Q: The target is the carboxysome shell protein CcmK2 from Synechocystis sp.

Target sequence: SIAVGMIETRGFPAVVEAADSMVKAARVTLVGYEKIGSGRVTVIVRGDVSEVQASVSAGIEAANRVNGGEVLSTHIIARPHENLEYVLPIRYTEEVEQFRTY

Starting nanobody: EVQLVESGGGVVQPGGSLRLSCAASGFTISDNLLYWYRQAAGIERELIASITPSGYIKYVDSVKGRFTISRDNSENTMYLQMNSLRAEDTGLYYCAALIPSPSSGGYITGYKYWGQGTLVTVSS

Predicted starting complex, target first:
């Protein structure tokens, strides 16, 4: 449950479609999103590495179905260093802990 | 090494047709999100069509009904059939692919790889 998966899109509707598909397609937890500027938005999921990989693949398909949306990049970090959660918005919060997959 | 090579551009009259090709090497086109972009002089590069690994196709409204994206997996080549061409379709056409690349530190990052572009000119 420690891997991190991210999909960056241009356009908020595309990232919403990606996020929904990601959590439906694999055993991952949606932990947040980040707006970078210029219409770029990144969605962040966590889970086991194989689940995160399947999730990102599904999210790419879903984001691309959105008119006006564009997938810009993806990122998977299999074993993030433990202190990343103290700096970056990738931790399991109380609100999402109930959805955490093991 | 990853390469994308466009061809098929040229000069055509309004109402005419062209078929662009994007020959790929170093990866399998059916496994990756593929794109066509175009760029007119003085304007930002515009996404005009895409096809996903599962085969889902999307077009921008300005080309829908006139352009057709396709791929031939046996030749590892993507195509853009352009019909009913208009002056505003003039520009440099690029293909691109989102390809996962391992990087140092054990990360897997999907980057866009680009071709060099092929010029399409629609004029009388």

A: All structures and binding outcomes discussed here are computed predictions, not measurements.

Q: I'm worried that T52R+K58L+Y107F in the nanobody might wreck binding. Should I be?

A: Yes, predicted binding is far worse. In the parent sequence, binder Thr52 hydrogen-bonds to target Glu61, binder Lys58 to the backbone of target Asn64, Val66 and Gly69, and binder Tyr107 rests on target Ile77. The variant has no reliable bound structure. Leucine cannot replace lysine's side-chain hydrogen bonds, which may contribute, but no mutation is isolated.

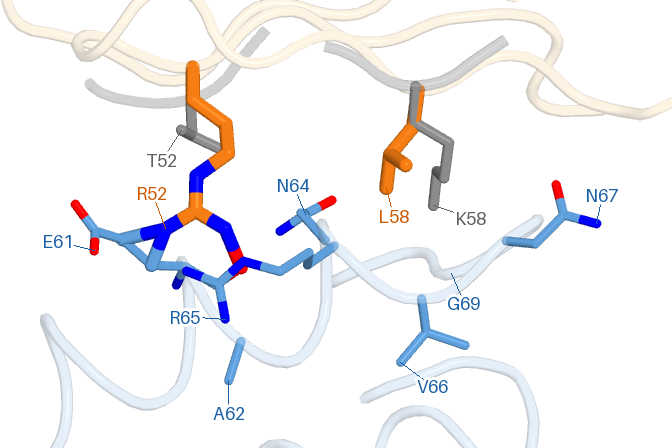
K58L and T52R near target Glu61, Asn64, Val66 and Gly69, with old side chains gray, new ones orange and target residues blue. Throughout, dashed lines are the polar contacts of just the one model drawn; the text goes by what most predictions agree on, which may be fewer bonds.

Q: Is Y56E+Y107L+T109Y favourable or unfavourable for binding?

A: Probably unfavourable in the prediction, so the parent sequence stays. Binder Tyr56 lies against target Arg65, whereas Glu56 only grazes target Glu61 and Asn64. Binder Leu107 and Tyr109 still meet target Ile77 and His75, while the hydrogen bond to His75 passes from binder position 109 to Tyr111. Losing the aromatic ring against Arg65 may be the cost.

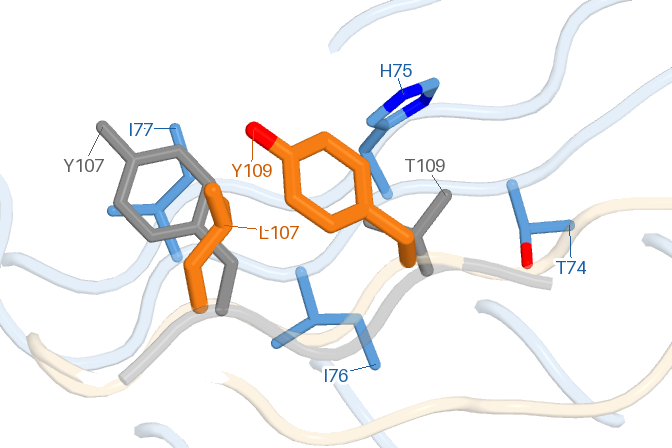
T109Y and Y107L beside target Thr74, His75, Ile76 and Ile77.

Q: How does I108V+K112L alter the way the binder recognises the target?

A: Predicted recognition improves, and this becomes the parent sequence. Binder Val108 keeps the backbone hydrogen bond to target Ile76. Binder position 112 trades a salt bridge with target Glu70 for packing against target Leu72. Binder Tyr35 now leans on Glu70 and replaces binder Ser50 in bonding to target Asn64. A nonpolar contact may be worth more here than a charge pair competing with water.

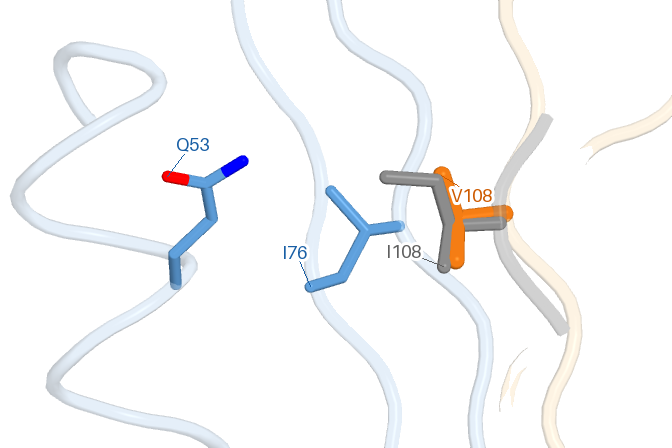
I108V with target Gln53 and Ile76.

Q: How does S104P+Y111R stack up against that new parent sequence?

A: Far behind on predicted binding. Binder Tyr111 sits against target Ser73 and His75 in the parent, while binder Ser104 has no steady partner. The variant cannot be placed reliably on the target, so the contacts don't reveal whether either mutation or their combination is responsible.

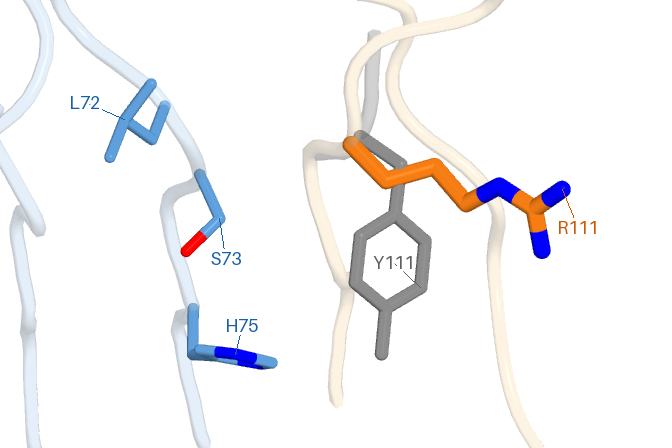
Y111R near target Leu72, Ser73 and His75.

Q: Should I worry that D31T+Y111G+L112K will harm binding?

A: Yes, binding is predicted to worsen. Binder Lys112 regains the salt bridge to target Glu70 and bonds to the backbone of target Val71, but gives up packing on target Leu72. Binder Gly111 loses the tyrosine's contacts, and position 31 has no steady contact either way. The lost packing plausibly outweighs the polar gains, and glycine may also loosen the CDR3 loop.

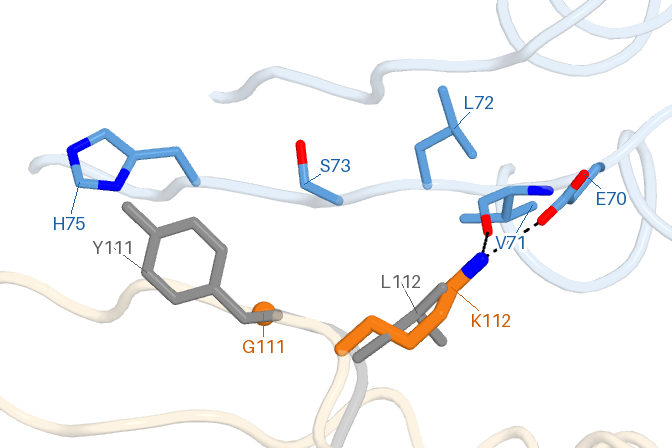
L112K and Y111G beside target Glu70, Val71, Leu72, Ser73 and His75.

Q: Would you call P100Q+Y107E+V108I favourable or unfavourable?

A: Favourable, as modelled, and all three mutations carry forward. Binder Gln100 lightly brushes target Val56, Ile60 and Thr74, where proline has no lasting contact. Binder Glu107 lies against target Ile77 as the tyrosine does, and the restored Ile108 keeps its backbone bond to target Ile76. Binder Thr109 loses its hydrogen bond to target His75. These small shifts don't clearly explain the gain.

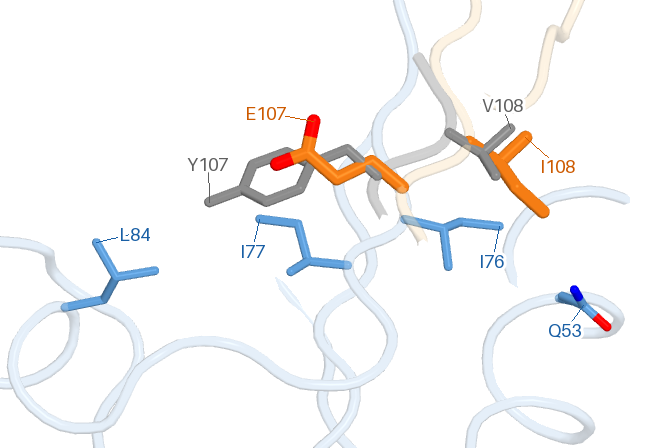
V108I and Y107E with target Gln53, Ile76, Ile77 and Leu84.

Q: What does I29F+S101L+L112H do to recognition?

A: Computed recognition becomes far worse. Binder His112 still touches target Leu72 and adds a hydrogen bond to the backbone of target Val71. However, binder Leu33 loses contact with Val71, and binder Tyr35 with target Asn64 and Glu70. Binder positions 29 and 101 have no steady target contact before or after. The polar histidine or bulky phenylalanine might unsettle CDR1's fit.

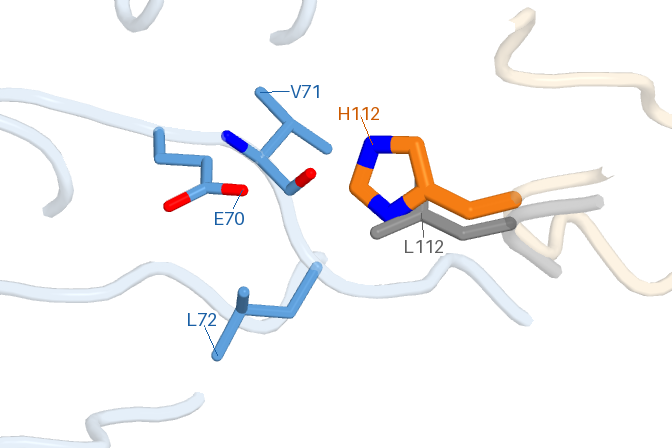
L112H next to target Glu70, Val71 and Leu72.

Q: Where does I29V+I57L stand against the parent sequence?

A: Roughly level in predicted binding, so it isn't kept. Both are conservative swaps at binder positions that don't engage the target. Elsewhere, binder Glu107 gains a hydrogen bond to target His75, while binder Gly106 loses its backbone bond to target Ala78.

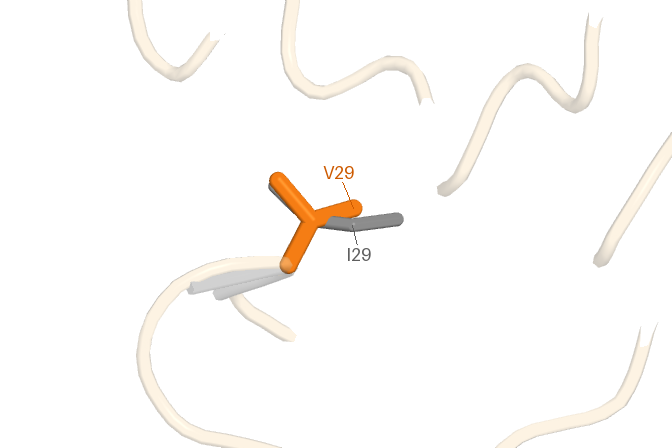
I29V, with no target residue close enough to draw.

Q: Is there reason to fear for binding with I57L+Q100E+S104P?

A: No, predicted binding is about the same, and the parent sequence stays. Binder Glu100, like glutamine, only skims the target, here at Val56, Thr74 and Ile76. Binder positions 57 and 104 still lack steady partners. S104P is tolerated here, which suggests that the proline alone doesn't account for the S104P+Y111R result.

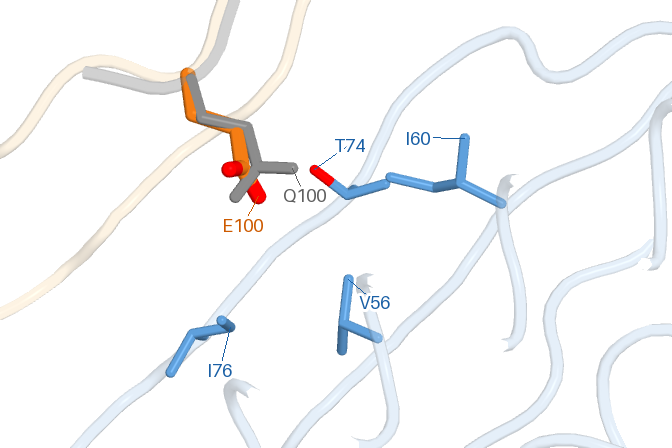
Q100E near target Val56, Ile60, Thr74 and Ile76.

Q: State whether K58F+I108L is favourable or unfavourable.

A: Strongly unfavourable by prediction, with no dependable bound structure. In the parent, binder Ile108 bonds to target Ile76 through its backbone, which leucine could also do in principle. Binder Lys58 uses its side-chain amine to reach the target backbone where a helix runs into a loop. Phenylalanine cannot do that, making K58F the likelier cause, though it isn't isolated.

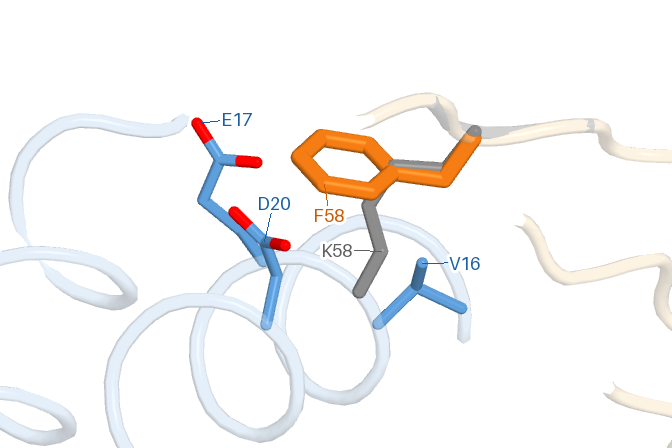
K58F, with the old binder laid onto the new pose, near target Val16, Glu17 and Asp20.

Q: How does recognition change with K58H+L98H+G110N?

A: It is predicted to worsen sharply, and the binder's placement becomes uncertain. Besides binder Lys58, this changes binder Leu98, which nestles against target Ile60 and Val71, and binder Gly110, whose backbone bonds to target Thr74. Histidine may be too short for the lysine's role and too polar for the leucine's. Every variant replacing Lys58 fares badly, though always alongside other mutations.

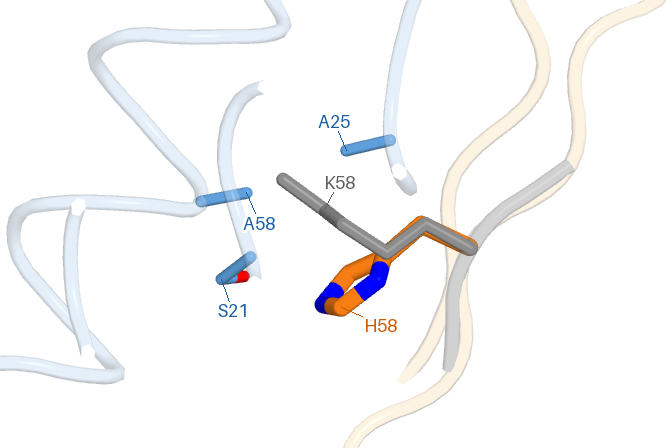
K58H, with the old binder laid onto the new pose, near target Ser21, Ala25 and Ala58.

Q: How does S101L+P102V+Y111R compare with the parent sequence?

A: Slightly ahead on predicted binding, so it becomes the parent. Binder Arg111 gives up the tyrosine's packing on target Ser73 and His75 and merely grazes target Leu72. Binder Thr109 regains its hydrogen bond to His75, while binder positions 101 and 102 remain without steady contacts. The gain has no clear explanation in the contacts. S101L and Y111R each appear in much poorer variants too, so context seems to matter.

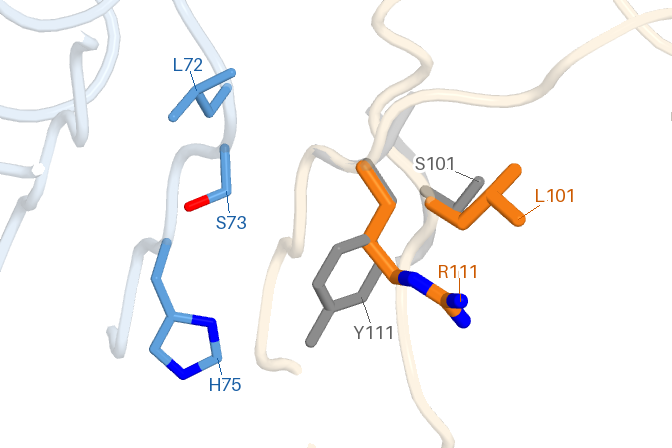
Y111R and S101L with target Leu72, Ser73 and His75.

Q: I'm uneasy about T52N+G110K. Could it hurt binding?

A: A little: predicted binding is slightly worse, and the variant is dropped. Binder Asn52 keeps the hydrogen bond to target Glu61 but loses threonine's packing against target Glu61 and Asn64. Binder Lys110 keeps the backbone pairing with target Thr74 but lacks glycine's additional bond to it. New backbone bonds to target Leu72 and Ala78 may partly compensate.

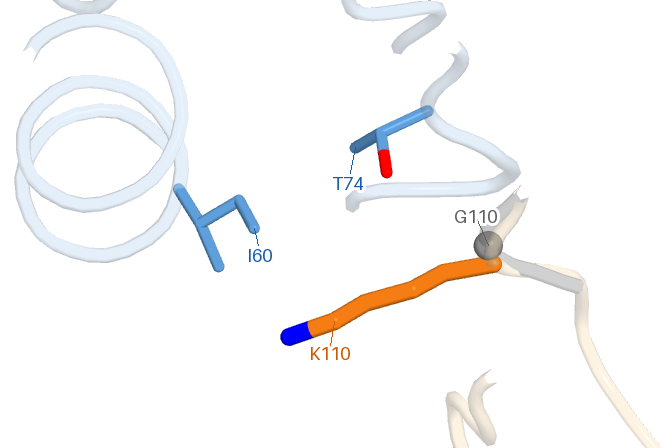
G110K beside target Ile60 and Thr74.

Q: Does I99V+V102P count as favourable or unfavourable?

A: Neither; it looks neutral in the prediction, so the parent sequence stands. Neither binder position holds a steady target contact before or after. The hydrogen bond to target Asn64 shifts from binder Tyr35 to Ser50, with no evident net effect.

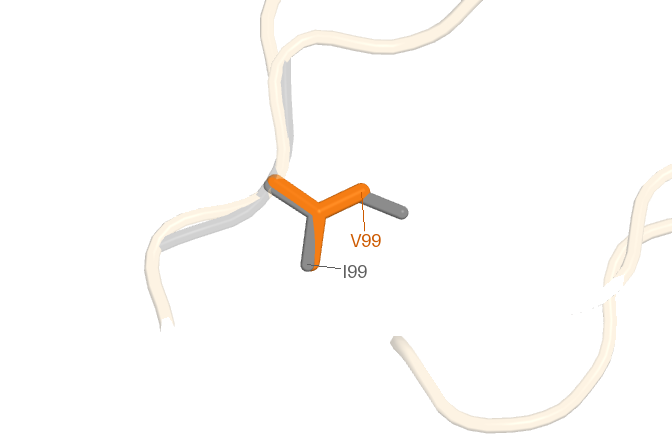
I99V, with no target residue near enough to show.

Q: How does Y56Q+Q100F affect recognition of the target?

A: Modelled recognition worsens. Binder Gln56 keeps the tyrosine's contact with target Arg65 and adds hydrogen bonds to target Glu61 and the Arg65 backbone. Binder Phe100 leans on target Ile60, replacing the hydrogen bond that Gln100 makes to target Thr74 in this parent. Meanwhile, binder Tyr35 and Lys58 lose their bonds to target Asn64. The new contacts may come at the expense of more useful ones.

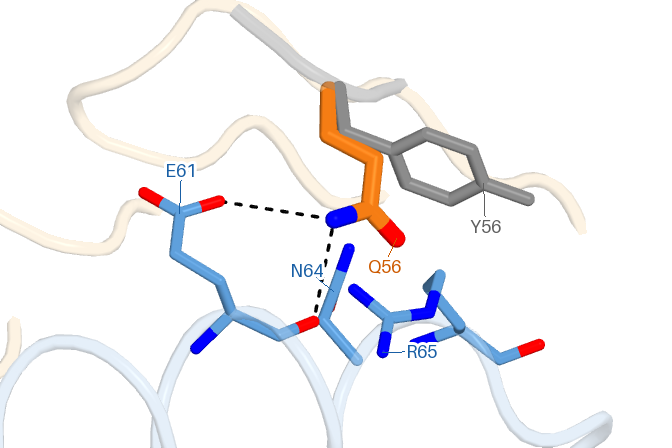
Y56Q with target Glu61, Asn64 and Arg65.

Q: How does Y35N+G110Y measure up to the parent sequence?

A: Far behind it in predicted binding, with no trustworthy bound structure. In the parent, binder Tyr35 bonds to target Asn64 and the Val71 backbone while lying against target Glu70. Asparagine is probably too short to span these. Tyrosine replacing binder Gly110 might also crowd the backbone pairing with target Thr74, and the two effects can't be separated.

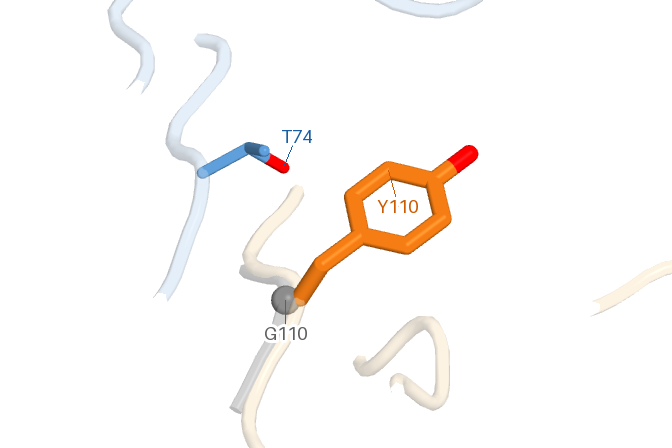
G110Y beside target Thr74.

Q: Which design comes out best overall?

A: The one carrying P100Q+S101L+P102V+Y107E+Y111R+K112L, all in CDR3. It is predicted to bind far better than the starting nanobody, with a confidently modelled interface.

Final sequence: EVQLVESGGGVVQPGGSLRLSCAASGFTISDNLLYWYRQAAGIERELIASITPSGYIKYVDSVKGRFTISRDNSENTMYLQMNSLRAEDTGLYYCAALIQLVSSGGEITGRLYWGQGTLVTVSS

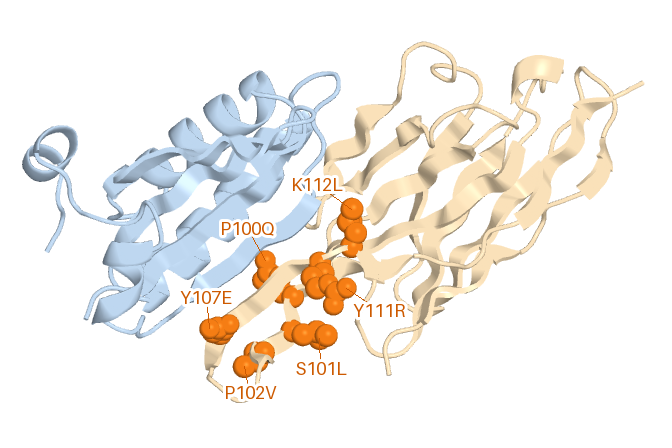
The whole final complex, with the target pale blue, the binder pale orange and side chains that differ from the start as orange spheres.

Q: So what does this target want from a binder?

A: Along the target's helix and loop, from Ile60 to Val71, the predictions favour keeping the starting side chains. Binder Leu33 and Leu98 cover nonpolar target Ile60 and Val71. The small hydroxyl residues Thr52 and Ser54 of the binder bond to target Glu61, and its aromatic Tyr56 lies on target Arg65. Binder Tyr35, Tyr37 and Leu47 gather around target Glu70, while binder Lys58 supplies a long hydrogen-bond donor for the target backbone.

Along the target's strand, they favour backbone pairing from binder Ile108 and Gly110 to target Ile76 and Thr74. Polar binder residues Gln100, Glu107 and Thr109 add hydrogen bonds to target Thr74 or His75, and nonpolar binder Leu112 meets target Leu72. Binder positions 57 and 99 tolerate conservative swaps.

With the caution that every variant combines mutations, the predictions argue against replacing binder Lys58, Tyr35 or Tyr56, enlarging Gly110, or putting polar side chains at binder positions 98 and 112.